# Reading a Nanobody Interface on an EthD Family Reductase

## The site and the starting template

The most distinctive residue of this site is an arginine: a long, positively charged side chain on a helix, with acidic residues, small alanines and a greasy strand nearby. The target is an EthD family reductase from bacteria, and the binder is a nanobody, a single antibody domain that reaches its target mainly through three loops, CDR1 to CDR3. Structures and outcomes alike were computed by models, and none was measured.

Target sequence: MFKVIGIIKRPLGMDFDAFKTWWLTEHAPKVKQWPGLVKYTINLCTTPDQPFDGVAEVWFETRAAMDAVFDTPQGQYARAGATATASSLVILLSEEHPIVT

Starting binder sequence: QVQLVESGGGLAQAGGSLRLSCAASGRTISDFEMAWFRQPPGKEREFVAAGRWSKGLIYYADSVKGRFTISRDNAKNTVYLQMNSLKPEDTAVYYCAAFDMRYDGGILLRTYWGQGTQVTVSS

Predicted starting complex, target first:
Amino acid sequence: MFKVIGIIKRPLGMDFDAFKTWWLTEHAPKVKQWPGLVKYTINLCTTPDQPFDGVAEVWFETRAAMDAVFDTPQGQYARAGATATASSLVILLSEEHPIVT
Amino acid sequence: QVQLVESGGGLAQAGGSLRLSCAASGRTISDFEMAWFRQPPGKEREFVAAGRWSKGLIYYADSVKGRFTISRDNAKNTVYLQMNSLKPEDTAVYYCAAFDMRYDGGILLRTYWGQGTQVTVSS
């Protein structure tokens, strides 16, 4: 399968619990609207003072659906919210290779 | 570095129109993904509109869709927000943002913000 990976660090001065609330309640509902989304997982860091605060994973069945998602209104809407909130953001477009199933 | 200055805010009546401008200096707006955000009184800043013109993509928050239009003029290095059919709930400080993205949006290097312009819509 194919995966959009979003790696996010909260803005300076934002409390981690506030960032968690924003991600799970404000941002995630926007990502749920993405066309072609099959699965969606948010991984929050369990300890403070890591390079980032969490990793989002969004699965797609096809490369074409993954490659086009940020060309859609829903993809752009979610991305605008993340770019305005994050102090650091990395987006990877990837092919998943399961090693242990 | 890019500096962003918003203008065109002010008082409007419900049903009226305003056009906001965001003049950029230091770098060309074509280097950025450009957006408008607003902060209503006593509320968090919220997304309004964004443009990724290299891809022909323009996106609006549901609350403004069909009423507001984002546009740009590369020659004037300026982004606009045309605000039609204004409502009292559109009252906010409006901010222009520039997102310095690389690798076709794969990494955010920095966000630049303007100082904001006040829009007040009376009933």
């Amino acid at each position: 399968m194919f995966k959009v990976i979003g790696i996010i660090k909260r803005p300076l001065g934002m409390d981690f619990d506030a960032f968690k609330t924003w991600w799970l309640t404000e941002h995630a509902p926007k990502v749920k609207q993405w066309p072609g989304l099959v699965k969606y997982t948010i991984n929050l860091c369990t300890t403070p003072d890591q390079p980032f605060d969490g990793v989002a994973e969004v699965w797609f069945e096809t490369r074409a659906a993954m490659d086009a998602v940020f060309d859609t209104p829903q993809g752009q809407y979610a991305r605008a919210g993340a770019t305005a909130t994050a102090s650091s953001l990395v987006i990877l477009l990837s092919e998943e290779h399961p090693i242990v199933t | 570095q890019v500096q962003l200055v918003e203008s065109g805010g002010g008082l409007a009546q419900a049903g009226g129109s305003l056009r906001l401008s965001c003049a950029a200096s230091g770098r060309t707006i074509s280097d950025f993904e450009m957006a408008w955000f607003r902060q209503p009184p006593g509320k968090e800043r919220e997304f309004v509109a964004a443009g990724r013109w290299s891809k022909g993509l323009i996106y609006y928050a549901d609350s403004v869709k069909g009423r507001f239009t984002i546009s740009r003029d590369n020659a004037k290095n300026t982004v606009y927000l045309q605000m039609n059919s204004l409502k009292p709930e559109d009252t906010a400080v409006y901010y222009c943002a520039a997102f310095d993205m690389r690798y076709d949006g794969g990494i955010l290097l920095r966000t630049y913000w303007g100082q904001g312009t006040q829009v007040t819509v009376s009933s």

Both chains are numbered sequentially from their first residue, so the nanobody numbers do not follow an antibody scheme.

The arginine is R79 of the target. In the starting template, binder E33 (CDR1) formed a salt bridge with it, while binder R52 (CDR2) sat close by with the same charge. Around this polar center lay greasier contacts: binder F47 packed against target Y77 and A80, binder F37 against target A80 and A84, and binder Y59 (CDR2) against target P73, Q76 and Y77. In CDR3, the backbones of binder G106 and L108 hydrogen-bonded to the backbones of target I91 and L89, both on strands. Each variant below carried one mutation and was compared with the template of that moment.

## G to Q at position 105

This variant replaced binder G105, in CDR3, with glutamine, and its predicted affinity was far lower. The template stayed as it was. G105 had only grazed target R79 and I91, so little direct contact was at stake. With Q105 the model could no longer place the binder reliably, which leaves no new contacts to interpret. A plausible inference is that a long polar side chain was too large for a spot that glycine filled with almost nothing.

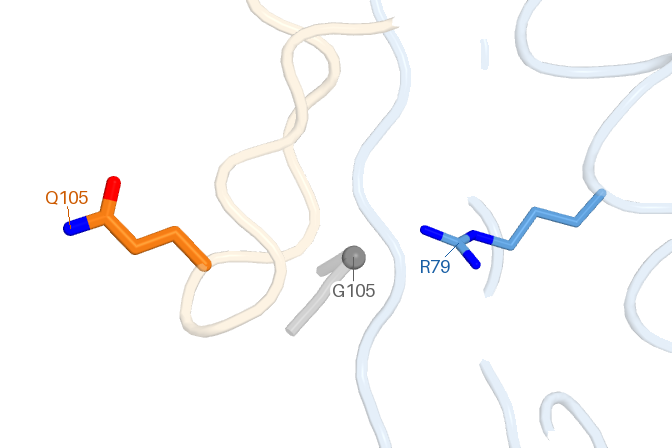
G to Q at position 105, with the old side chain in gray, the new one in orange and target R79 in blue, the variant laid onto the earlier pose. In every panel, a dashed line is a polar contact in that particular model; the description keeps to bonds found in a majority of the models.

## M to E at position 101

Here binder M101 in CDR3 became glutamate, and predicted binding was much weaker, so the template was kept. M101 had packed against target T83 with a flexible, greasy side chain. E101 is similar in length but negatively charged, and the model gave no dependable placement for the variant. The likely reason is polarity: a charged group is a poor substitute where the old side chain made a packing contact.

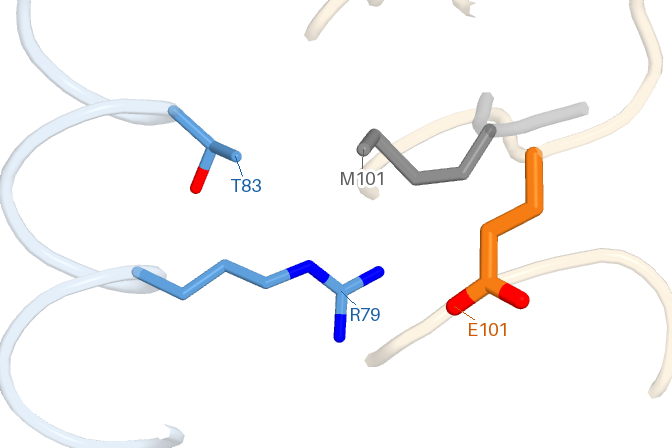
M to E at position 101, with target R79 and T83, the variant laid onto the earlier pose.

## G to V at position 105

With valine in place of binder G105, computed binding went down, and the template did not change. The original glycine had brushed target R79 and I91; V105 kept only a faint touch on I91. Valine is greasy where glutamine is polar, yet both were predicted to be worse than glycine. What they share is added bulk, so size is the simpler inference.

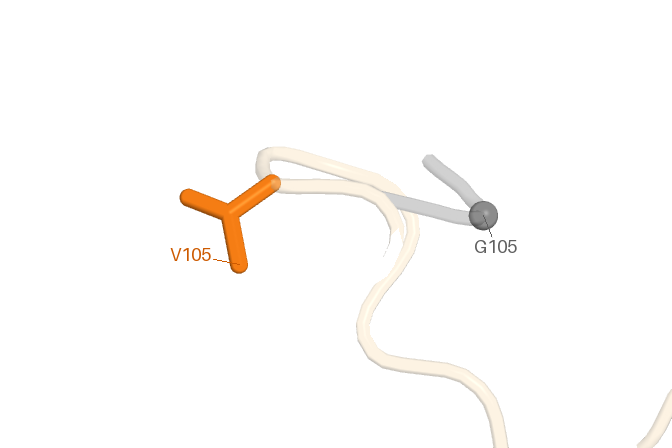
G to V at position 105, the old binder laid onto the new pose; no target residue is close enough to be drawn.

## R to W at position 52

The modelled interface deteriorated when binder R52, in CDR2, was changed to tryptophan, and the template was retained. On paper the mutation had something to offer, since it removed a positive charge sitting near the positive charge of target R79. But the model settled on no trustworthy placement for W52. The contacts known at this stage do not explain the loss; they show only that removing the like charge was not enough to help.

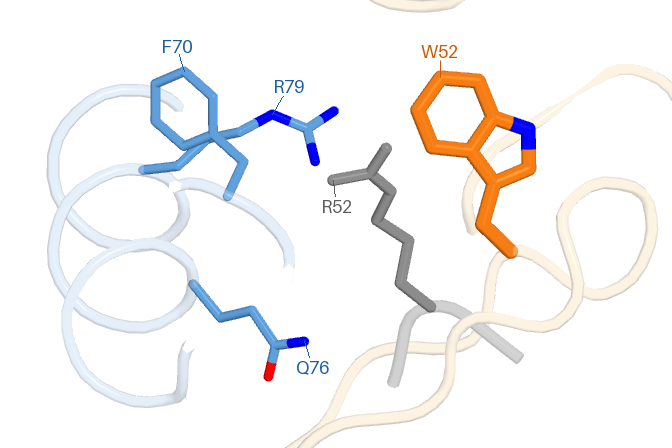
R to W at position 52, with target F70, Q76 and R79.

## Y to F at position 59

Changing binder Y59, in CDR2, to phenylalanine gave a higher predicted affinity, and this variant became the new template. Y59 had packed against target P73, Q76 and Y77. F59 packed against D71, T72, P73 and Q76, giving up Y77. Elsewhere, binder E33 gained a hydrogen bond to target Q76, and binder R52 gained a salt bridge with target D71. The mutation removed only a hydroxyl, so one inference is that a purely greasy ring suits this packing surface better.

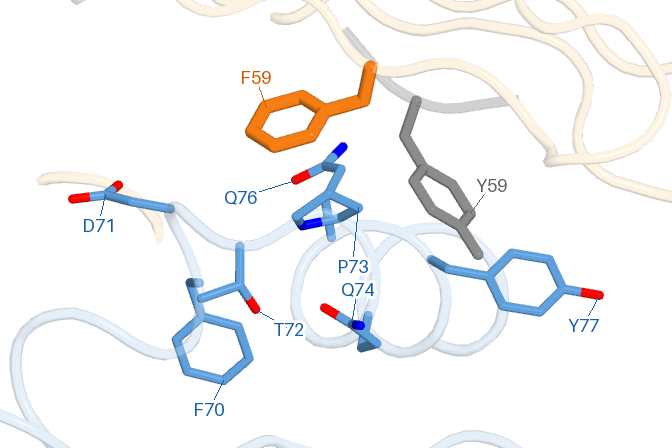
Y to F at position 59, with target F70, D71, T72, P73, Q74, Q76 and Y77.

## D to W at position 104

Binder D104, in CDR3, was replaced by tryptophan, and predicted binding became far weaker. The template carried on without it. D104 had only just reached target R79, whereas W104 held no steady contact with the target at all, and binder M101 lost its packing on target T83. The mutation exchanged a small negative side chain near a positive residue for a large neutral one. Lost charge and added bulk are both possible causes, and this variant cannot separate them.

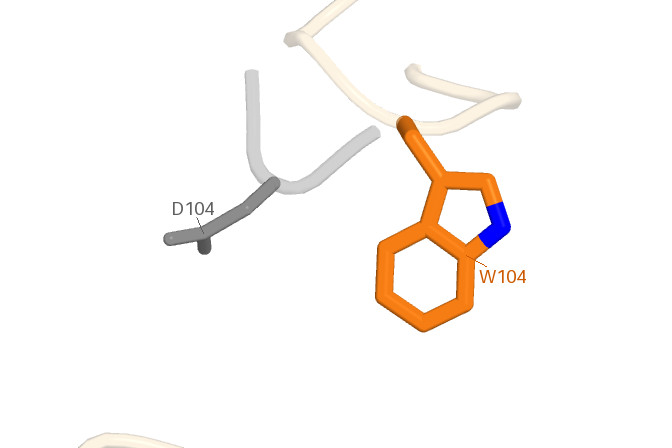
D to W at position 104, the old binder laid onto the new pose; no target residue is close enough to be drawn.

## F to L at position 59

When binder F59 was changed to leucine, computed binding dropped sharply, and the template kept its phenylalanine. F59 had packed against target D71, T72, P73 and Q76; L59 packed against Q76 and Y77, and the whole pose shifted. Binder K55 gained packing on target D71. Against that, binder R52 lost a hydrogen bond to the backbone of target F70, M101 lost its packing on T83, and G106 lost its backbone hydrogen bond with I91. Leucine is greasy too, so the inference is that the broad aromatic ring matters here, not greasiness alone.

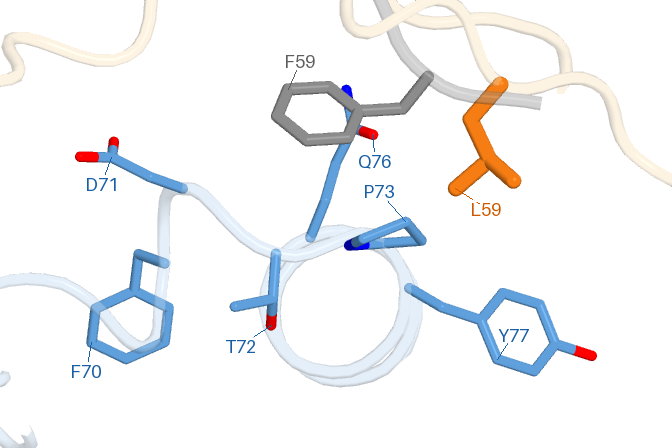
F to L at position 59, with target F70, D71, T72, P73, Q76 and Y77.

## K to Q at position 55

This variant turned binder K55, in CDR2, into glutamine, and its predicted affinity was far lower, leaving the template in place. K55 had formed a salt bridge with target D71. Glutamine is polar but uncharged, so it cannot form one, and the model found no reliable placement for the variant. Loss of the positive charge opposite an acidic residue is the most direct inference.

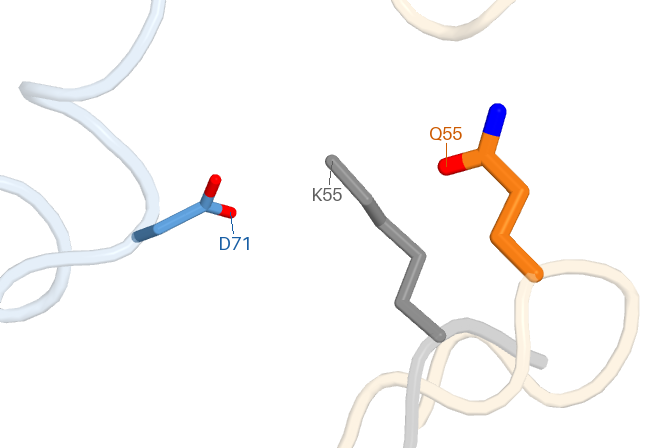
K to Q at position 55, with target D71.

## T to I at position 111

The modelled interface was worse with isoleucine at binder position 111, in CDR3, and the mutation was not carried forward. The side chain of T111 had hydrogen-bonded to the backbone of target T83. I111 has no polar group to do this, and packed against target Y77 instead. The binder also took up a different pose, so the two contact lists describe different arrangements. Loss of the polar group may have contributed, but it cannot be isolated from that change.

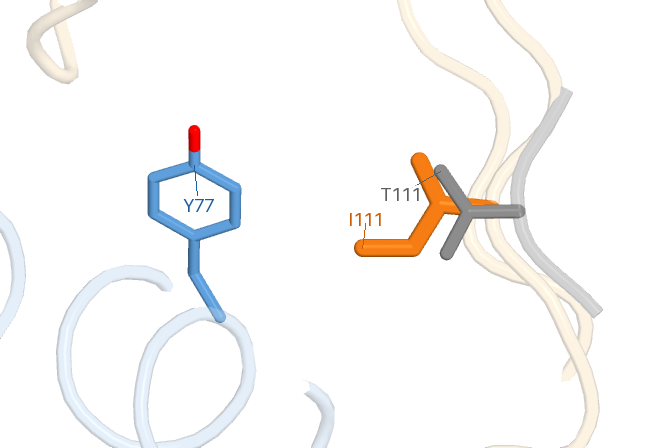
T to I at position 111, with target Y77, the old binder laid onto the new pose.

## E to V at position 33

Replacing binder E33, in CDR1, with valine made predicted binding far weaker, and the template kept its glutamate. By this point E33 did two jobs: a salt bridge with target R79 and a hydrogen bond to target Q76. Valine is uncharged and greasy and can do neither. No dependable pose emerged for the variant. The inference is that R79 was left without its negatively charged partner.

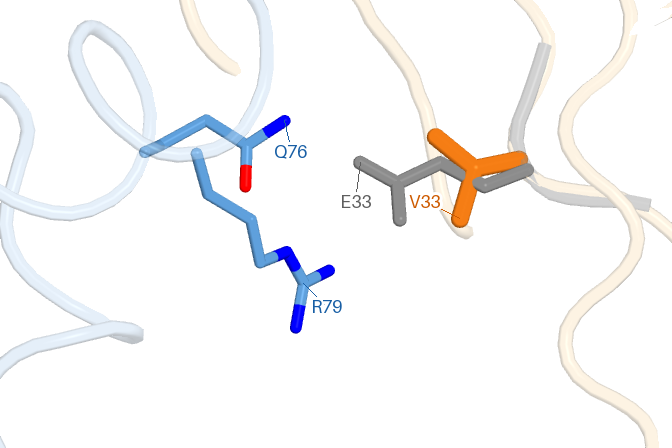
E to V at position 33, with target Q76 and R79, the variant laid onto the earlier pose.

## G to Q at position 105, on the current template

The same mutation was modelled again, now alongside F59, and predicted affinity was again lower, though by a smaller margin than before. The template was unchanged. This time the binder could be placed: Q105 packed against target L93, and binder T111 and W113 both gained packing on target T83. In exchange, binder M101 lost its packing on T83, I107 lost its packing on V90, and G106 lost its backbone hydrogen bond with I91. As before, the inference is that a larger side chain disturbed the loop.

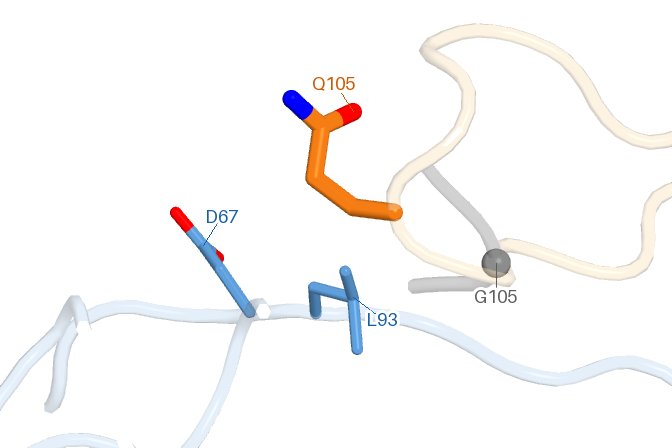
G to Q at position 105, with target D67 and L93, the old binder laid onto the new pose.

## R to Y at position 52

With tyrosine at binder position 52, computed binding fell by a large amount, and the arginine stayed in the template. R52 was now well connected. It formed a salt bridge with target D71, its side chain hydrogen-bonded to the backbone of target F70, and it packed against target R79 despite the shared charge. The model gave no firm placement for Y52. Neither tyrosine nor the earlier tryptophan carries a positive charge for D71, which is a reasonable inference for why both fell short.

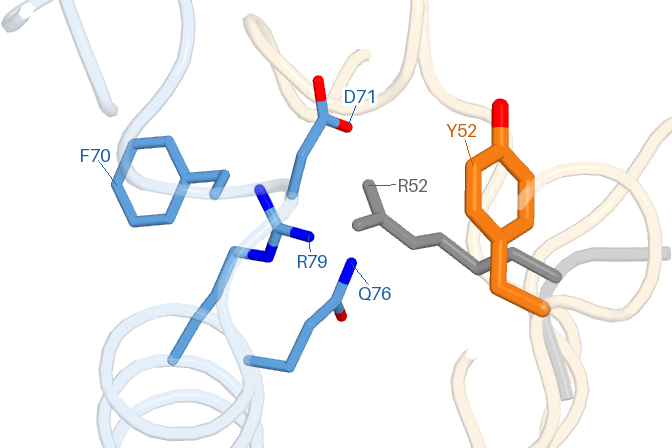
R to Y at position 52, with target F70, D71, Q76 and R79.

## F to T at position 99

Exchanging binder F99, in CDR3, for threonine strengthened predicted binding, and the variant became the new template. F99 had packed against target T83; T99 only skimmed R79 and T83. Other residues took up contacts: binder L109 packed against target R79 and formed a backbone hydrogen bond with L89, and F47 gained packing on Q76. There were losses too, as F59 let go of T72, M101 of T83 and I107 of V90. One inference is that a smaller side chain at position 99 gave the neighboring loop residues room to settle.

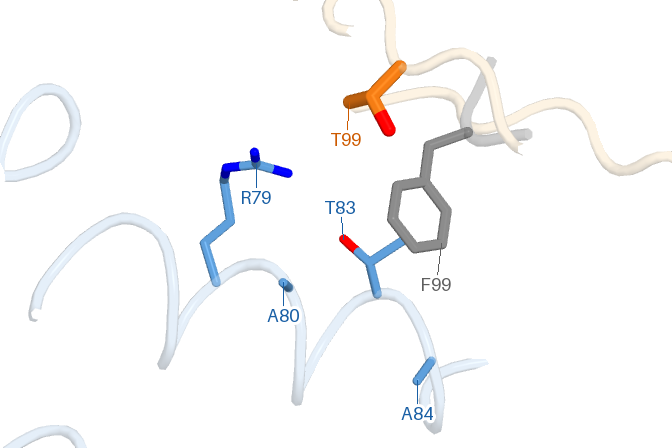
F to T at position 99, with target R79, A80, T83 and A84.

## E to S at position 33

Serine in place of binder E33 left the modelled interface much worse, and the template was kept. The glutamate still held its salt bridge with target R79 and its hydrogen bond to target Q76. Serine is polar, unlike the valine modelled earlier, but it is short and uncharged. Again no pose could be relied on. Since a greasy and a polar replacement both failed in the predictions, the missing negative charge is the shared inference.

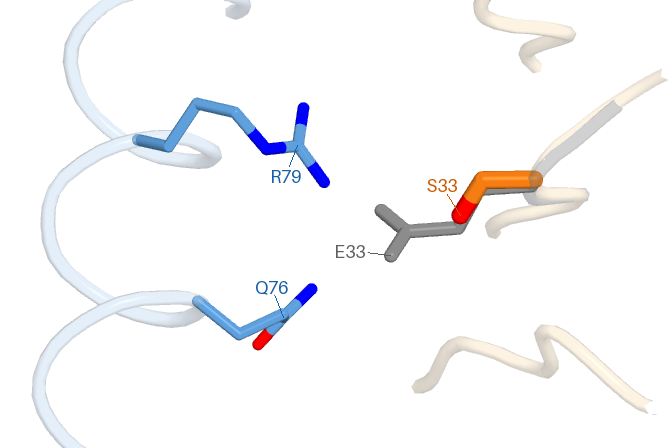
E to S at position 33, with target Q76 and R79, the variant laid onto the earlier pose.

## F to P at position 59

Proline at binder position 59 brought a far lower predicted affinity, and phenylalanine stayed in the template. F59 had been packing against target D71, P73 and Q76. P59 is smaller and has no aromatic ring, and the model could not settle on a placement. Together with the leucine variant, this supports the inference that an aromatic side chain is needed here.

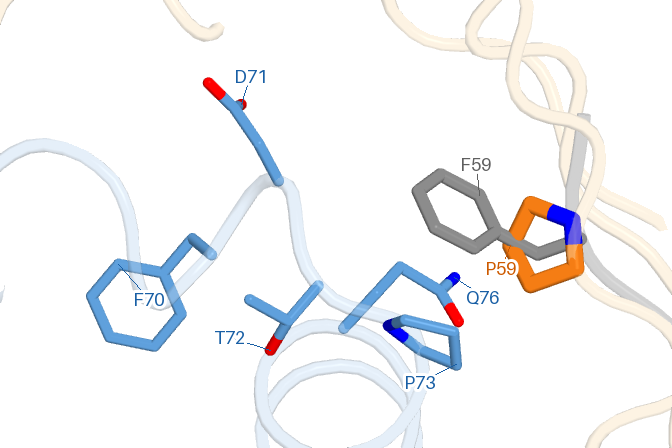
F to P at position 59, with target F70, D71, T72, P73 and Q76, the variant laid onto the earlier pose.

## I to G at position 107

Predicted binding was stronger once binder I107, in CDR3, became glycine, and this variant was carried forward as the template. The isoleucine had only lightly touched target V90, I91 and L92, so little packing was given up. G107 formed a backbone hydrogen bond with the backbone of target I91. Not everything was favorable: binder D104 now lay near target D67 and D71, which share its negative charge. The inference is that removing the side chain let the loop backbone sit better against the strand.

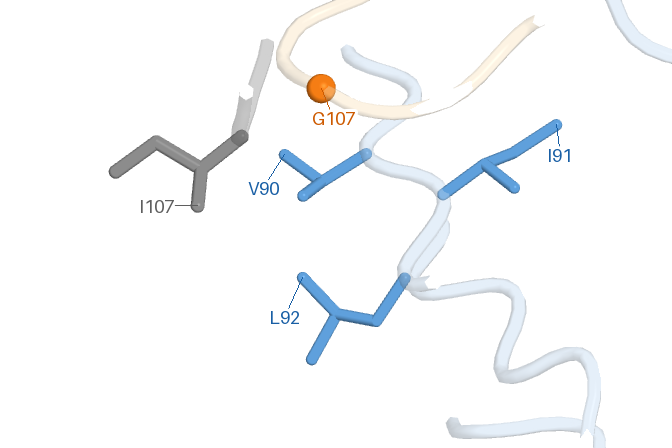
I to G at position 107, with target V90, I91 and L92.

## F to Y at position 32

Adding a hydroxyl to binder F32, in CDR1, by changing it to tyrosine left predicted affinity about the same, and the template was not replaced. Neither F32 nor Y32 held a steady contact with the target. A small change at a residue that does not engage the target would be expected to matter little.

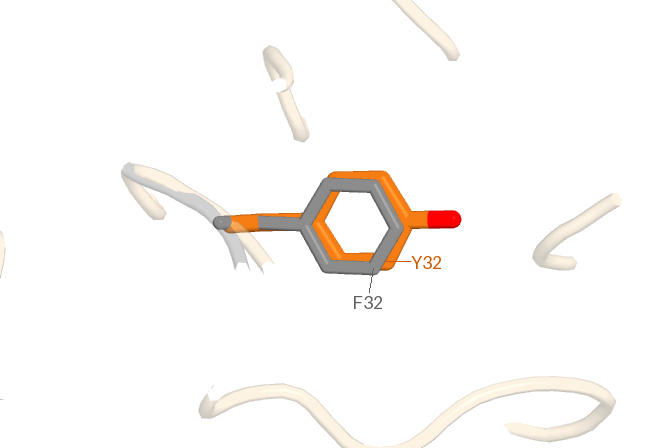
F to Y at position 32; no target residue is close enough to be drawn.

## T to I at position 99

Isoleucine at binder position 99 sent computed binding down, and the template kept its threonine. The contacts alone would have suggested otherwise. I99 packed against target R79 and T83, which T99 had barely reached; binder F37 gained packing on T83, and L108 gained packing on V90. Binder D104 also moved away from the like charges of target D67 and D71. The contacts therefore do not explain this result. It does warn that more packing need not mean stronger predicted binding.

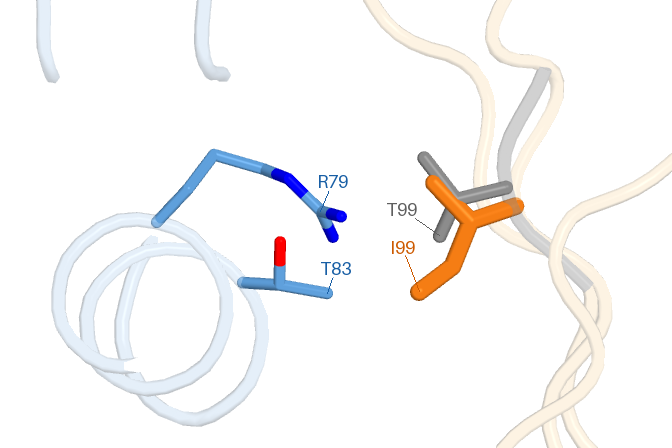
T to I at position 99, with target R79 and T83.

## The final template

The best design overall was the template from the I to G variant at position 107. It differs from the start by three mutations: Y to F at position 59, F to T at position 99 and I to G at position 107. Its predicted affinity was far higher than that of the starting design, and the model placed it with confidence.

Final binder sequence: QVQLVESGGGLAQAGGSLRLSCAASGRTISDFEMAWFRQPPGKEREFVAAGRWSKGLIFYADSVKGRFTISRDNAKNTVYLQMNSLKPEDTAVYYCAATDMRYDGGGLLRTYWGQGTQVTVSS

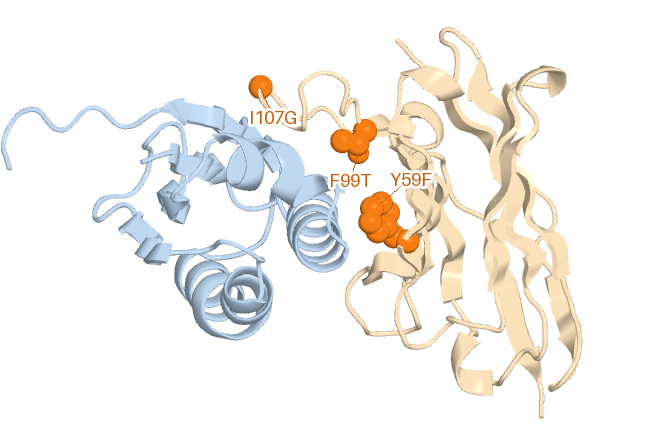
The whole final complex, with the target in pale blue, the binder in pale orange and the side chains that differ from the start as orange spheres.

## What this target wants from a binder

The predictions favor a binder that answers the target's charges with opposite ones. Position 33 wants a negative side chain for target R79, and glutamate also reaches Q76; valine and serine were both predicted to be far worse. Positions 52 and 55 want positive side chains for target D71. The arginine at 52 seems worth keeping even though it lies near R79.

Position 59 wants an aromatic ring against target D71, P73 and Q76. Phenylalanine was favored over tyrosine, while leucine and proline fell far behind.

In CDR3, the predictions favor restraint. Glycine was best at 105 against both glutamine and valine, and glycine at 107 replaced isoleucine with a predicted gain and a backbone hydrogen bond to target I91. Threonine at 99 was preferred to both phenylalanine and isoleucine, although the reason remains uncertain. Position 101 should avoid a negative charge, and 111 seems better with threonine than isoleucine. At 104, tryptophan is to be avoided, but the aspartate sits near target D67 and D71 in the final model, so the ideal side chain there is still open.

The greasy contacts of binder F37, F47, L57, L109 and W113 were present in the final model but never mutated, so their importance is assumed, not tested. Position 32 appears to tolerate a small change.

The broader lesson is to judge a mutation by what the whole interface does. A side chain that touches more of the target may still weaken predicted binding, and one that touches less may let its neighbors do better.